# Fitting a helical minibinder to a Streptomyces anti-sigma factor antagonist

This site on a Streptomyces anti-sigma factor antagonist mixes hydrophobic side chains with charges of both signs, with aspartates on one side and arginines on another. A binder has to cover the greasy surface without stranding the charged groups around it. The starting design, a 78-residue minibinder, approaches with two helices.

Target sequence: MLEFRGDIDIAAAVELTPLLDAVTQRPAPRIVIDLRQVDFFDCSGLRLLTRARSRVLDHGGRIHLVCTHPLTLRVLRITGVAEVLPPRAGMAEALGSPGAASGRP

Starting binder: QSEELLAELLRTAKELYQTASKSSTDEDLRVLAKFIIRSLERLAERTGRSTREILERLYSTFRGTEFAEILREVLEEQ

This is the structural model for those sequences.
Amino acid sequence: MLEFRGDIDIAAAVELTPLLDAVTQRPAPRIVIDLRQVDFFDCSGLRLLTRARSRVLDHGGRIHLVCTHPLTLRVLRITGVAEVLPPRAGMAEALGSPGAASGRP
Amino acid sequence: QSEELLAELLRTAKELYQTASKSSTDEDLRVLAKFIIRSLERLAERTGRSTREILERLYSTFRGTEFAEILREVLEEQ
């Protein structure tokens, strides 16, 4: 489970990418990304999410997203990310859902 | 280094617009434009690059599309 805080921008993405890569390269990784404590989120943050999803699916895992910020949710919908990585309002709701999984290679 | 980050961010912006343009309203595209602009402004800040240069690259990336006008309008509102 990964809780993000503060600003998820280009500087954060550079620092977080190798950590996320390490966690997602395990066989069948199960990852929850929680954005509820994030104050700033931009395209670099989106790239981090889609990279994590891609790596999780490549390794046969499952990834869930928790997000409640209205503007971030709107961007996720507009960009099509919400369709392939559905955000949930809380941890219990996220874990009770299928999330994004690679069951169909 | 900073040029590689800029190139990747611009490529990301193009992909986001291509997906969004298929079914989004003008209002949604303006939200996307603001999201992309703030991302590039943050990159300029973090890398010490000129904001003017980066925004010119953004406009050039979308030249010839309806999105270029939306980007210009959003920038003028600031």

Every structure and binding effect here is a computational prediction, and none is measured. Substitutions are always in the binder, and each mutant is built on the running best and compared with it.

## Helix 2 and the hydrophobic patch

Arg38Ser/Ser50Asp is predicted to be tolerated, with no real gain. Ser38 still touches the target's Phe40 but gives up arginine's hydrogen bond to the Phe41 backbone, which therefore seems dispensable. Loop position 50 makes no steady contact in either form. The starting design remains the running best.

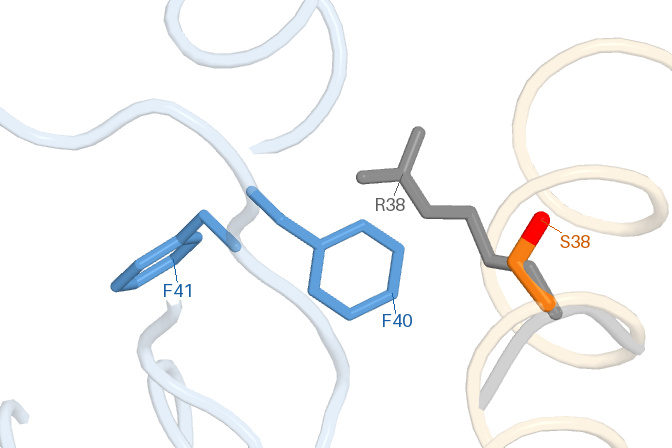
Arg38Ser beside target Phe40 and Phe41, with the old side chain gray, the new one orange and the target's residues blue. These views use one predicted model apiece and draw its polar contacts as dashes; the text follows the consensus of the predictions, so the two can differ.

Leu5His/Val31Phe is predicted to boost binding and becomes the running best. On helix 2, Val31 reaches the target's Arg74 and Ile78, while Phe31 adds Leu71 and Val75. On helix 1, His5 keeps leucine's contact with target Ile10. Fuller coverage of the hydrophobic patch is a plausible explanation, although neither substitution is tested alone.

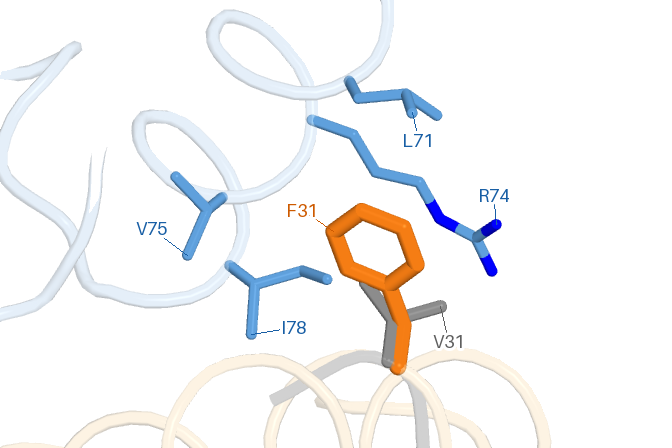
Val31Phe with target Leu71, Arg74, Val75 and Ile78.

Glu8Trp/Phe35Arg/Leu43Trp is far inferior by the score and is dropped. Phe35 lies against the target's Phe41, Asp42, Cys43, Leu46 and Val75. Arg35 keeps Val75, touches Phe40 and bonds to the Phe41 backbone, but loses the rest, and a charge probably suits this largely nonpolar spot poorly. Both tryptophans contact target Ile10, yet Trp8 forfeits a salt bridge to target Arg47, and the binder's Ser39 loses its hold on Cys43.

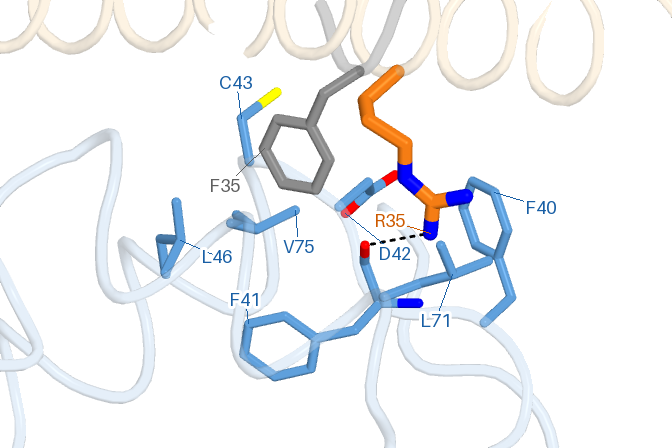
Phe35Arg among target Phe41, Asp42, Cys43, Leu46 and Val75.

## The charged flanks and the surface between them

For Thr19Val/Arg46Ile, the predicted effect is neutral, so the running best stands. Ile46 trades a salt bridge with target Asp9 for packing against Asp9, Ile10 and Ala11, perhaps an even exchange. Val19, like the threonine, only grazes the target near Thr79.

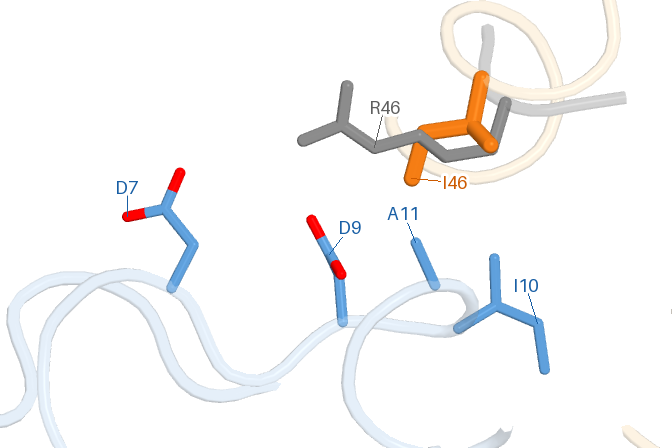
Arg46Ile near target Asp7, Asp9, Ile10 and Ala11.

Thr12Trp/Ser39Lys is predicted to destabilize the complex severely and is discarded. In the running best, Thr12 hydrogen-bonds to target Arg47, and Ser39 to the backbone of target Cys43. The mutant has no reliable predicted placement, so its contacts cannot be read. Both replacements are much larger and may simply not fit.

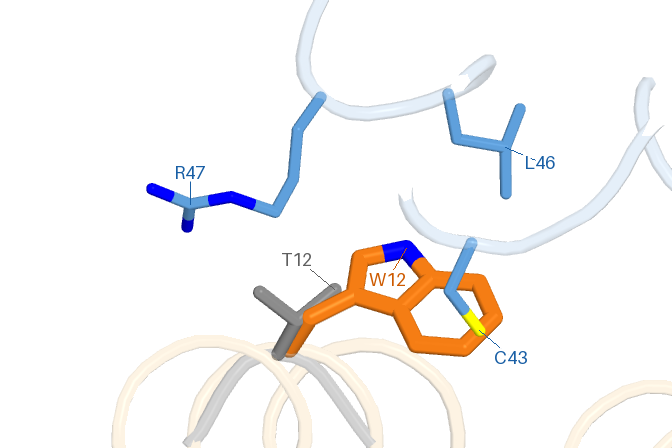
Thr12Trp laid onto the earlier design's pose, beside target Cys43, Leu46 and Arg47.

Phe31Trp/Arg38Val/Arg42Ser is predicted to diminish binding greatly and is not kept. Ser42 still touches target Phe40 but cannot replace arginine's salt bridges to Asp7 and Asp9. Trp31, despite its larger ring, loses target Val75, while Val38 stays on Phe40. Since position 38 has already accepted serine, suspicion falls mainly on the other two changes.

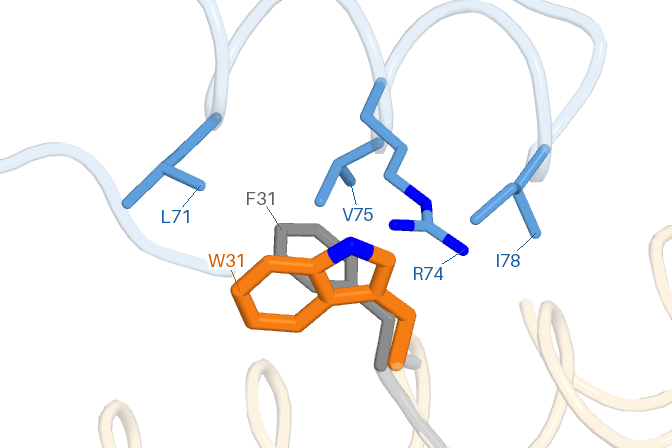
Phe31Trp with target Leu71, Arg74, Val75 and Ile78.

## Helix 1 against the target's Cys43 and Leu46

Ala7Arg/Leu16Phe/Leu43Phe is superior by the score, and all three substitutions enter the running best. Phe16 keeps leucine's contacts with target Leu46 and Thr79 and also reaches Cys43. On helix 2, Phe43 rests on target Ile10, which Leu43 only brushes. Position 7 has no steady contact before or after. The rings may fill space that the leucines leave open, but their separate contributions are unknown.

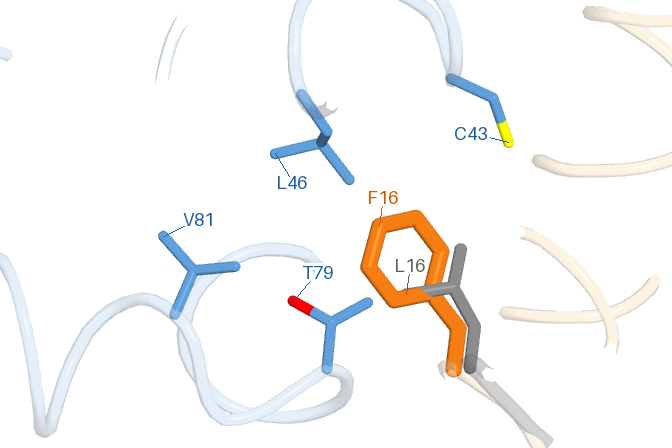
Leu16Phe with target Cys43, Leu46, Thr79 and Val81.

With Glu8Tyr/Phe16Leu, the predicted effect is negative, and the running best is unchanged. Tyr8 packs against target Ile10 and Arg47 and hydrogen-bonds to the latter, but lacks glutamate's charge. The binder's Glu15 now forms a salt bridge to Arg47 instead. Leu16 touches the same target residues as Phe16 here, so contacts alone cannot show whether the smaller side chain contributes to the decline.

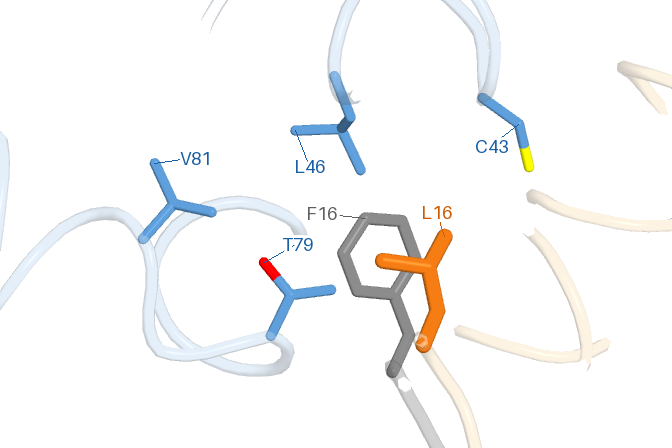
Phe16Leu with target Cys43, Leu46, Thr79 and Val81.

## Along the face of helix 2

Glu27Met/Phe35Ile is predicted to be highly damaging and is set aside. Ile35 retains target Asp42 and Val75 but loses Phe41, Cys43 and Leu46, and the binder's His5 and Phe43 lose contact with Ile10. Met27 gains a backbone hydrogen bond to target Arg74. Hydrophobicity alone seems insufficient at position 35, where a branched side chain lacks the ring's reach.

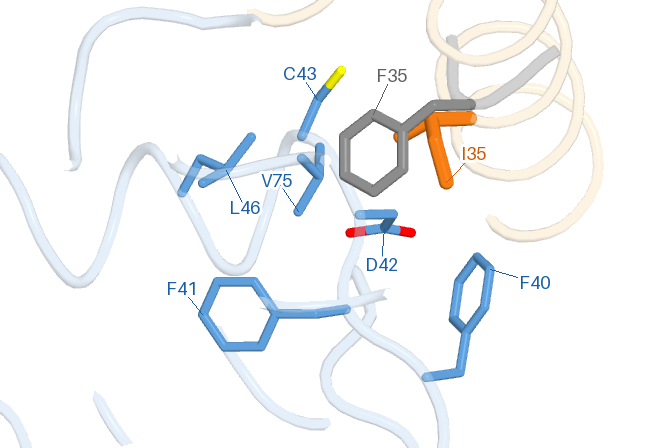
Phe35Ile among target Phe41, Asp42, Cys43, Leu46 and Val75.

Glu27Asp/Arg46Ile scores about level with the running best and does not replace it. Either acid at position 27 scarcely meets target Arg74. Ile46 gives up salt bridges to target Asp7 and Asp9 while packing on Asp9, Ile10 and Ala11. The binder's Arg42 remains, and may be enough to satisfy these aspartates.

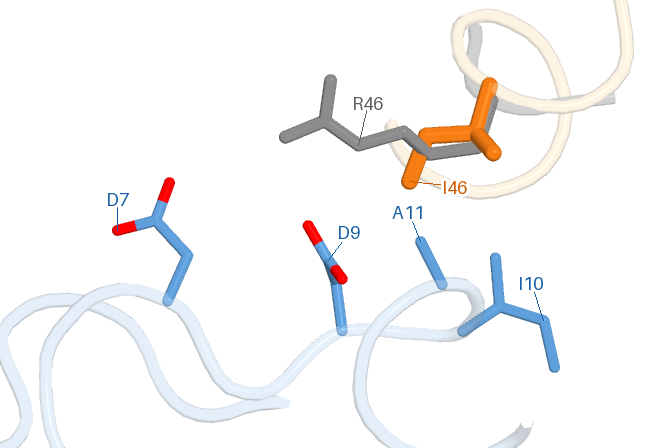
Arg46Ile beside target Asp7, Asp9, Ile10 and Ala11.

The predicted effect of Asp28Ile/Phe43Pro is strongly negative, and the mutant is dropped. The model cannot place it with confidence. Isoleucine cannot form Asp28's salt bridge to target Arg74, while proline removes the ring lying on target Ile10 and is likely to distort helix 2. Either could be responsible.

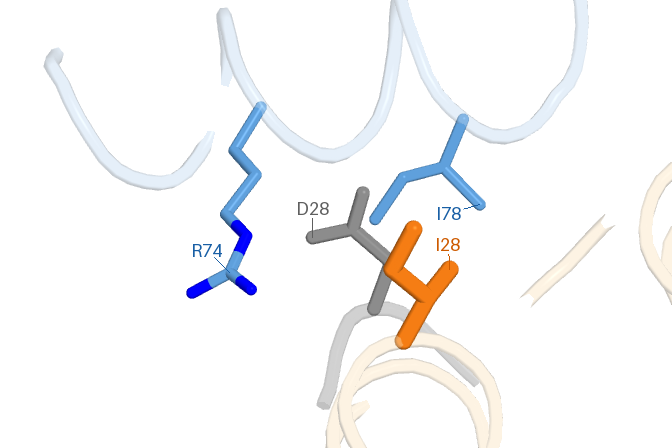
Asp28Ile near target Arg74 and Ile78.

Phe35Ile/Arg38Leu/Arg42His is predicted to diminish binding sharply, leaving the running best in place. Ile35 again loses target Phe41, Cys43 and Leu46. Leu38 and His42 both touch target Phe40, but histidine, shorter and mostly uncharged, makes no salt bridge to Asp7 or Asp9. The mutant thus loses central packing and charge pairing together.

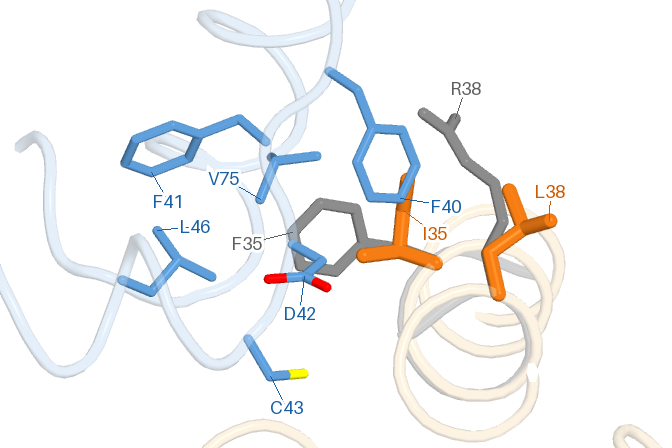
Phe35Ile and Arg38Leu with target Phe40, Phe41, Cys43, Leu46 and Val75.

Asp28Lys/Ser39Leu is far inferior by the score and is not carried forward. No trustworthy binding arrangement emerges. Lysine would put a positive charge where aspartate pairs with target Arg74, and leucine would replace the small hydroxyl-bearing side chain next to the target's Cys43 backbone. Repulsion and crowding are both plausible causes.

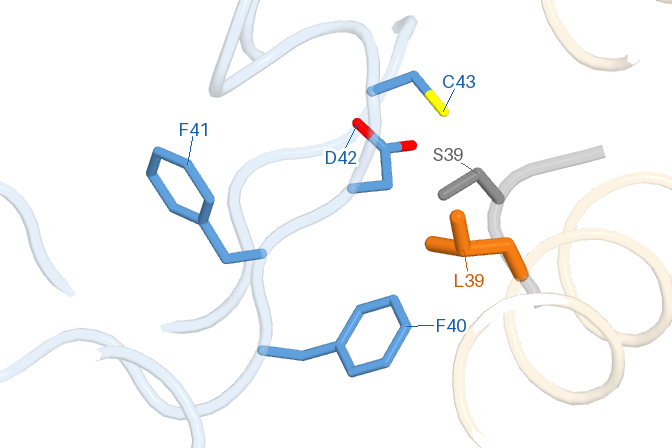
Ser39Leu beside target Phe40, Phe41, Asp42 and Cys43.

Glu27Gln/Ser39Tyr/Phe43Glu is predicted to destabilize the complex markedly and is also discarded. Gln27 remains peripheral. Tyr39 packs on target Ile10, Asp42 and Cys43 but loses serine's hydrogen bond. Glu43 sets a charge against hydrophobic Ile10, and the binder's Arg46 loses its salt bridges. Every mutant that enlarges position 39 fares badly, though always alongside other changes.

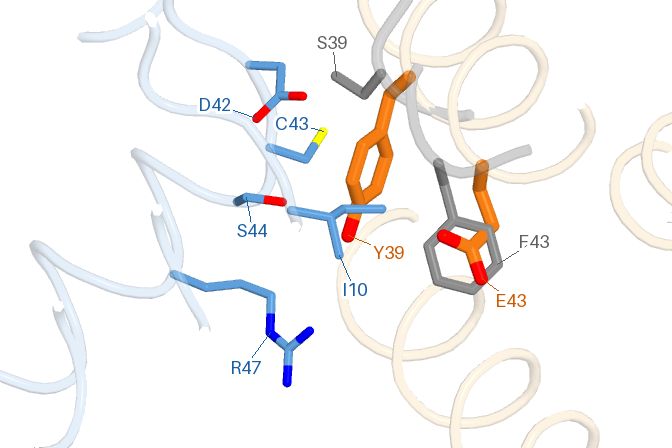
Ser39Tyr and Phe43Glu with target Ile10, Asp42, Cys43, Ser44 and Arg47.

## The rim of the interface

Thr19Val/Arg46Ile, now applied to the current running best, is again predicted to be tolerated without benefit and is not adopted. Val19 packs on target Thr79 just as threonine does. Ile46 once more exchanges salt bridges for packing around target Asp9, Ile10 and Ala11, suggesting that charge is optional here.

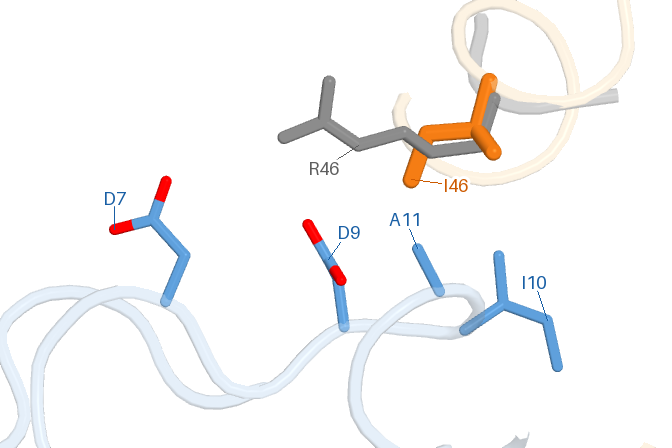
Arg46Ile with target Asp7, Asp9, Ile10 and Ala11.

Thr19Val/Arg38Ala leaves predicted binding essentially unchanged, and the running best stays. Val19 holds the contact with target Thr79, while Ala38 nearly lets go of target Phe40. As with serine, shortening position 38 appears to cost little.

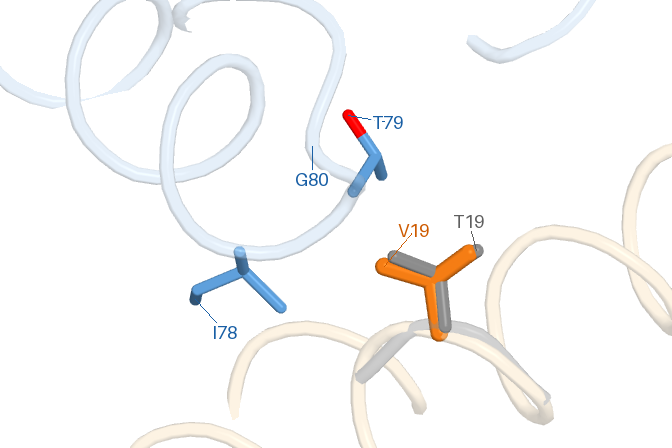
Thr19Val near target Ile78, Thr79 and Gly80.

## What the predictions favor

The best design overall carries Leu5His/Ala7Arg/Leu16Phe/Val31Phe/Leu43Phe. It is superior to the starting design by the score, and its interface is predicted with confidence.

Final binder: QSEEHLRELLRTAKEFYQTASKSSTDEDLRFLAKFIIRSLERFAERTGRSTREILERLYSTFRGTEFAEILREVLEEQ

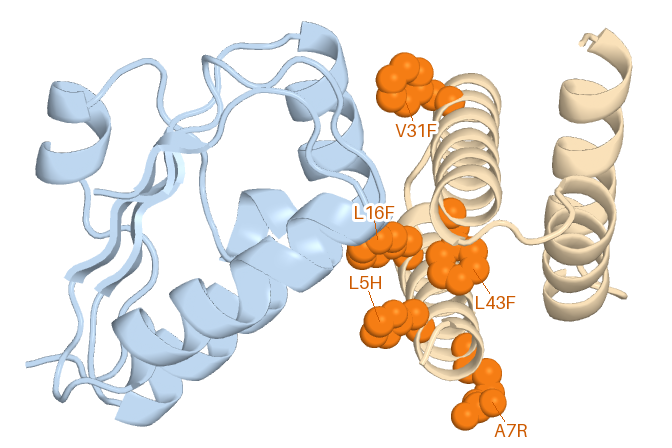
The final complex, with the target pale blue, the binder pale orange and the side chains that differ from the start as orange spheres.

The predictions favor an aromatic center. The binder's Phe35 spans target Phe41, Cys43, Leu46 and Val75, and Phe31 covers the patch from Leu71 to Ile78. Phe16 against target Leu46 and Phe43 against target Ile10 extend this packing. Because substitutions come in groups, the value of each is an inference.

Around that center, the favored binder keeps small hydroxyl-bearing residues at 12 and 39, for target Arg47 and the Cys43 backbone. It also matches charges: its Arg42 meets target Asp7 and Asp9, its Asp28 meets target Arg74, and its Glu8 meets target Arg47. Binder positions 19, 27, 38, 46 and 50 accept at least some change with little predicted effect.

The predictions argue against isoleucine or arginine at binder position 35, tryptophan at 31, bulk at 12 or 39, proline or glutamate at 43, and removing or reversing the charge at 8, 28 or 42.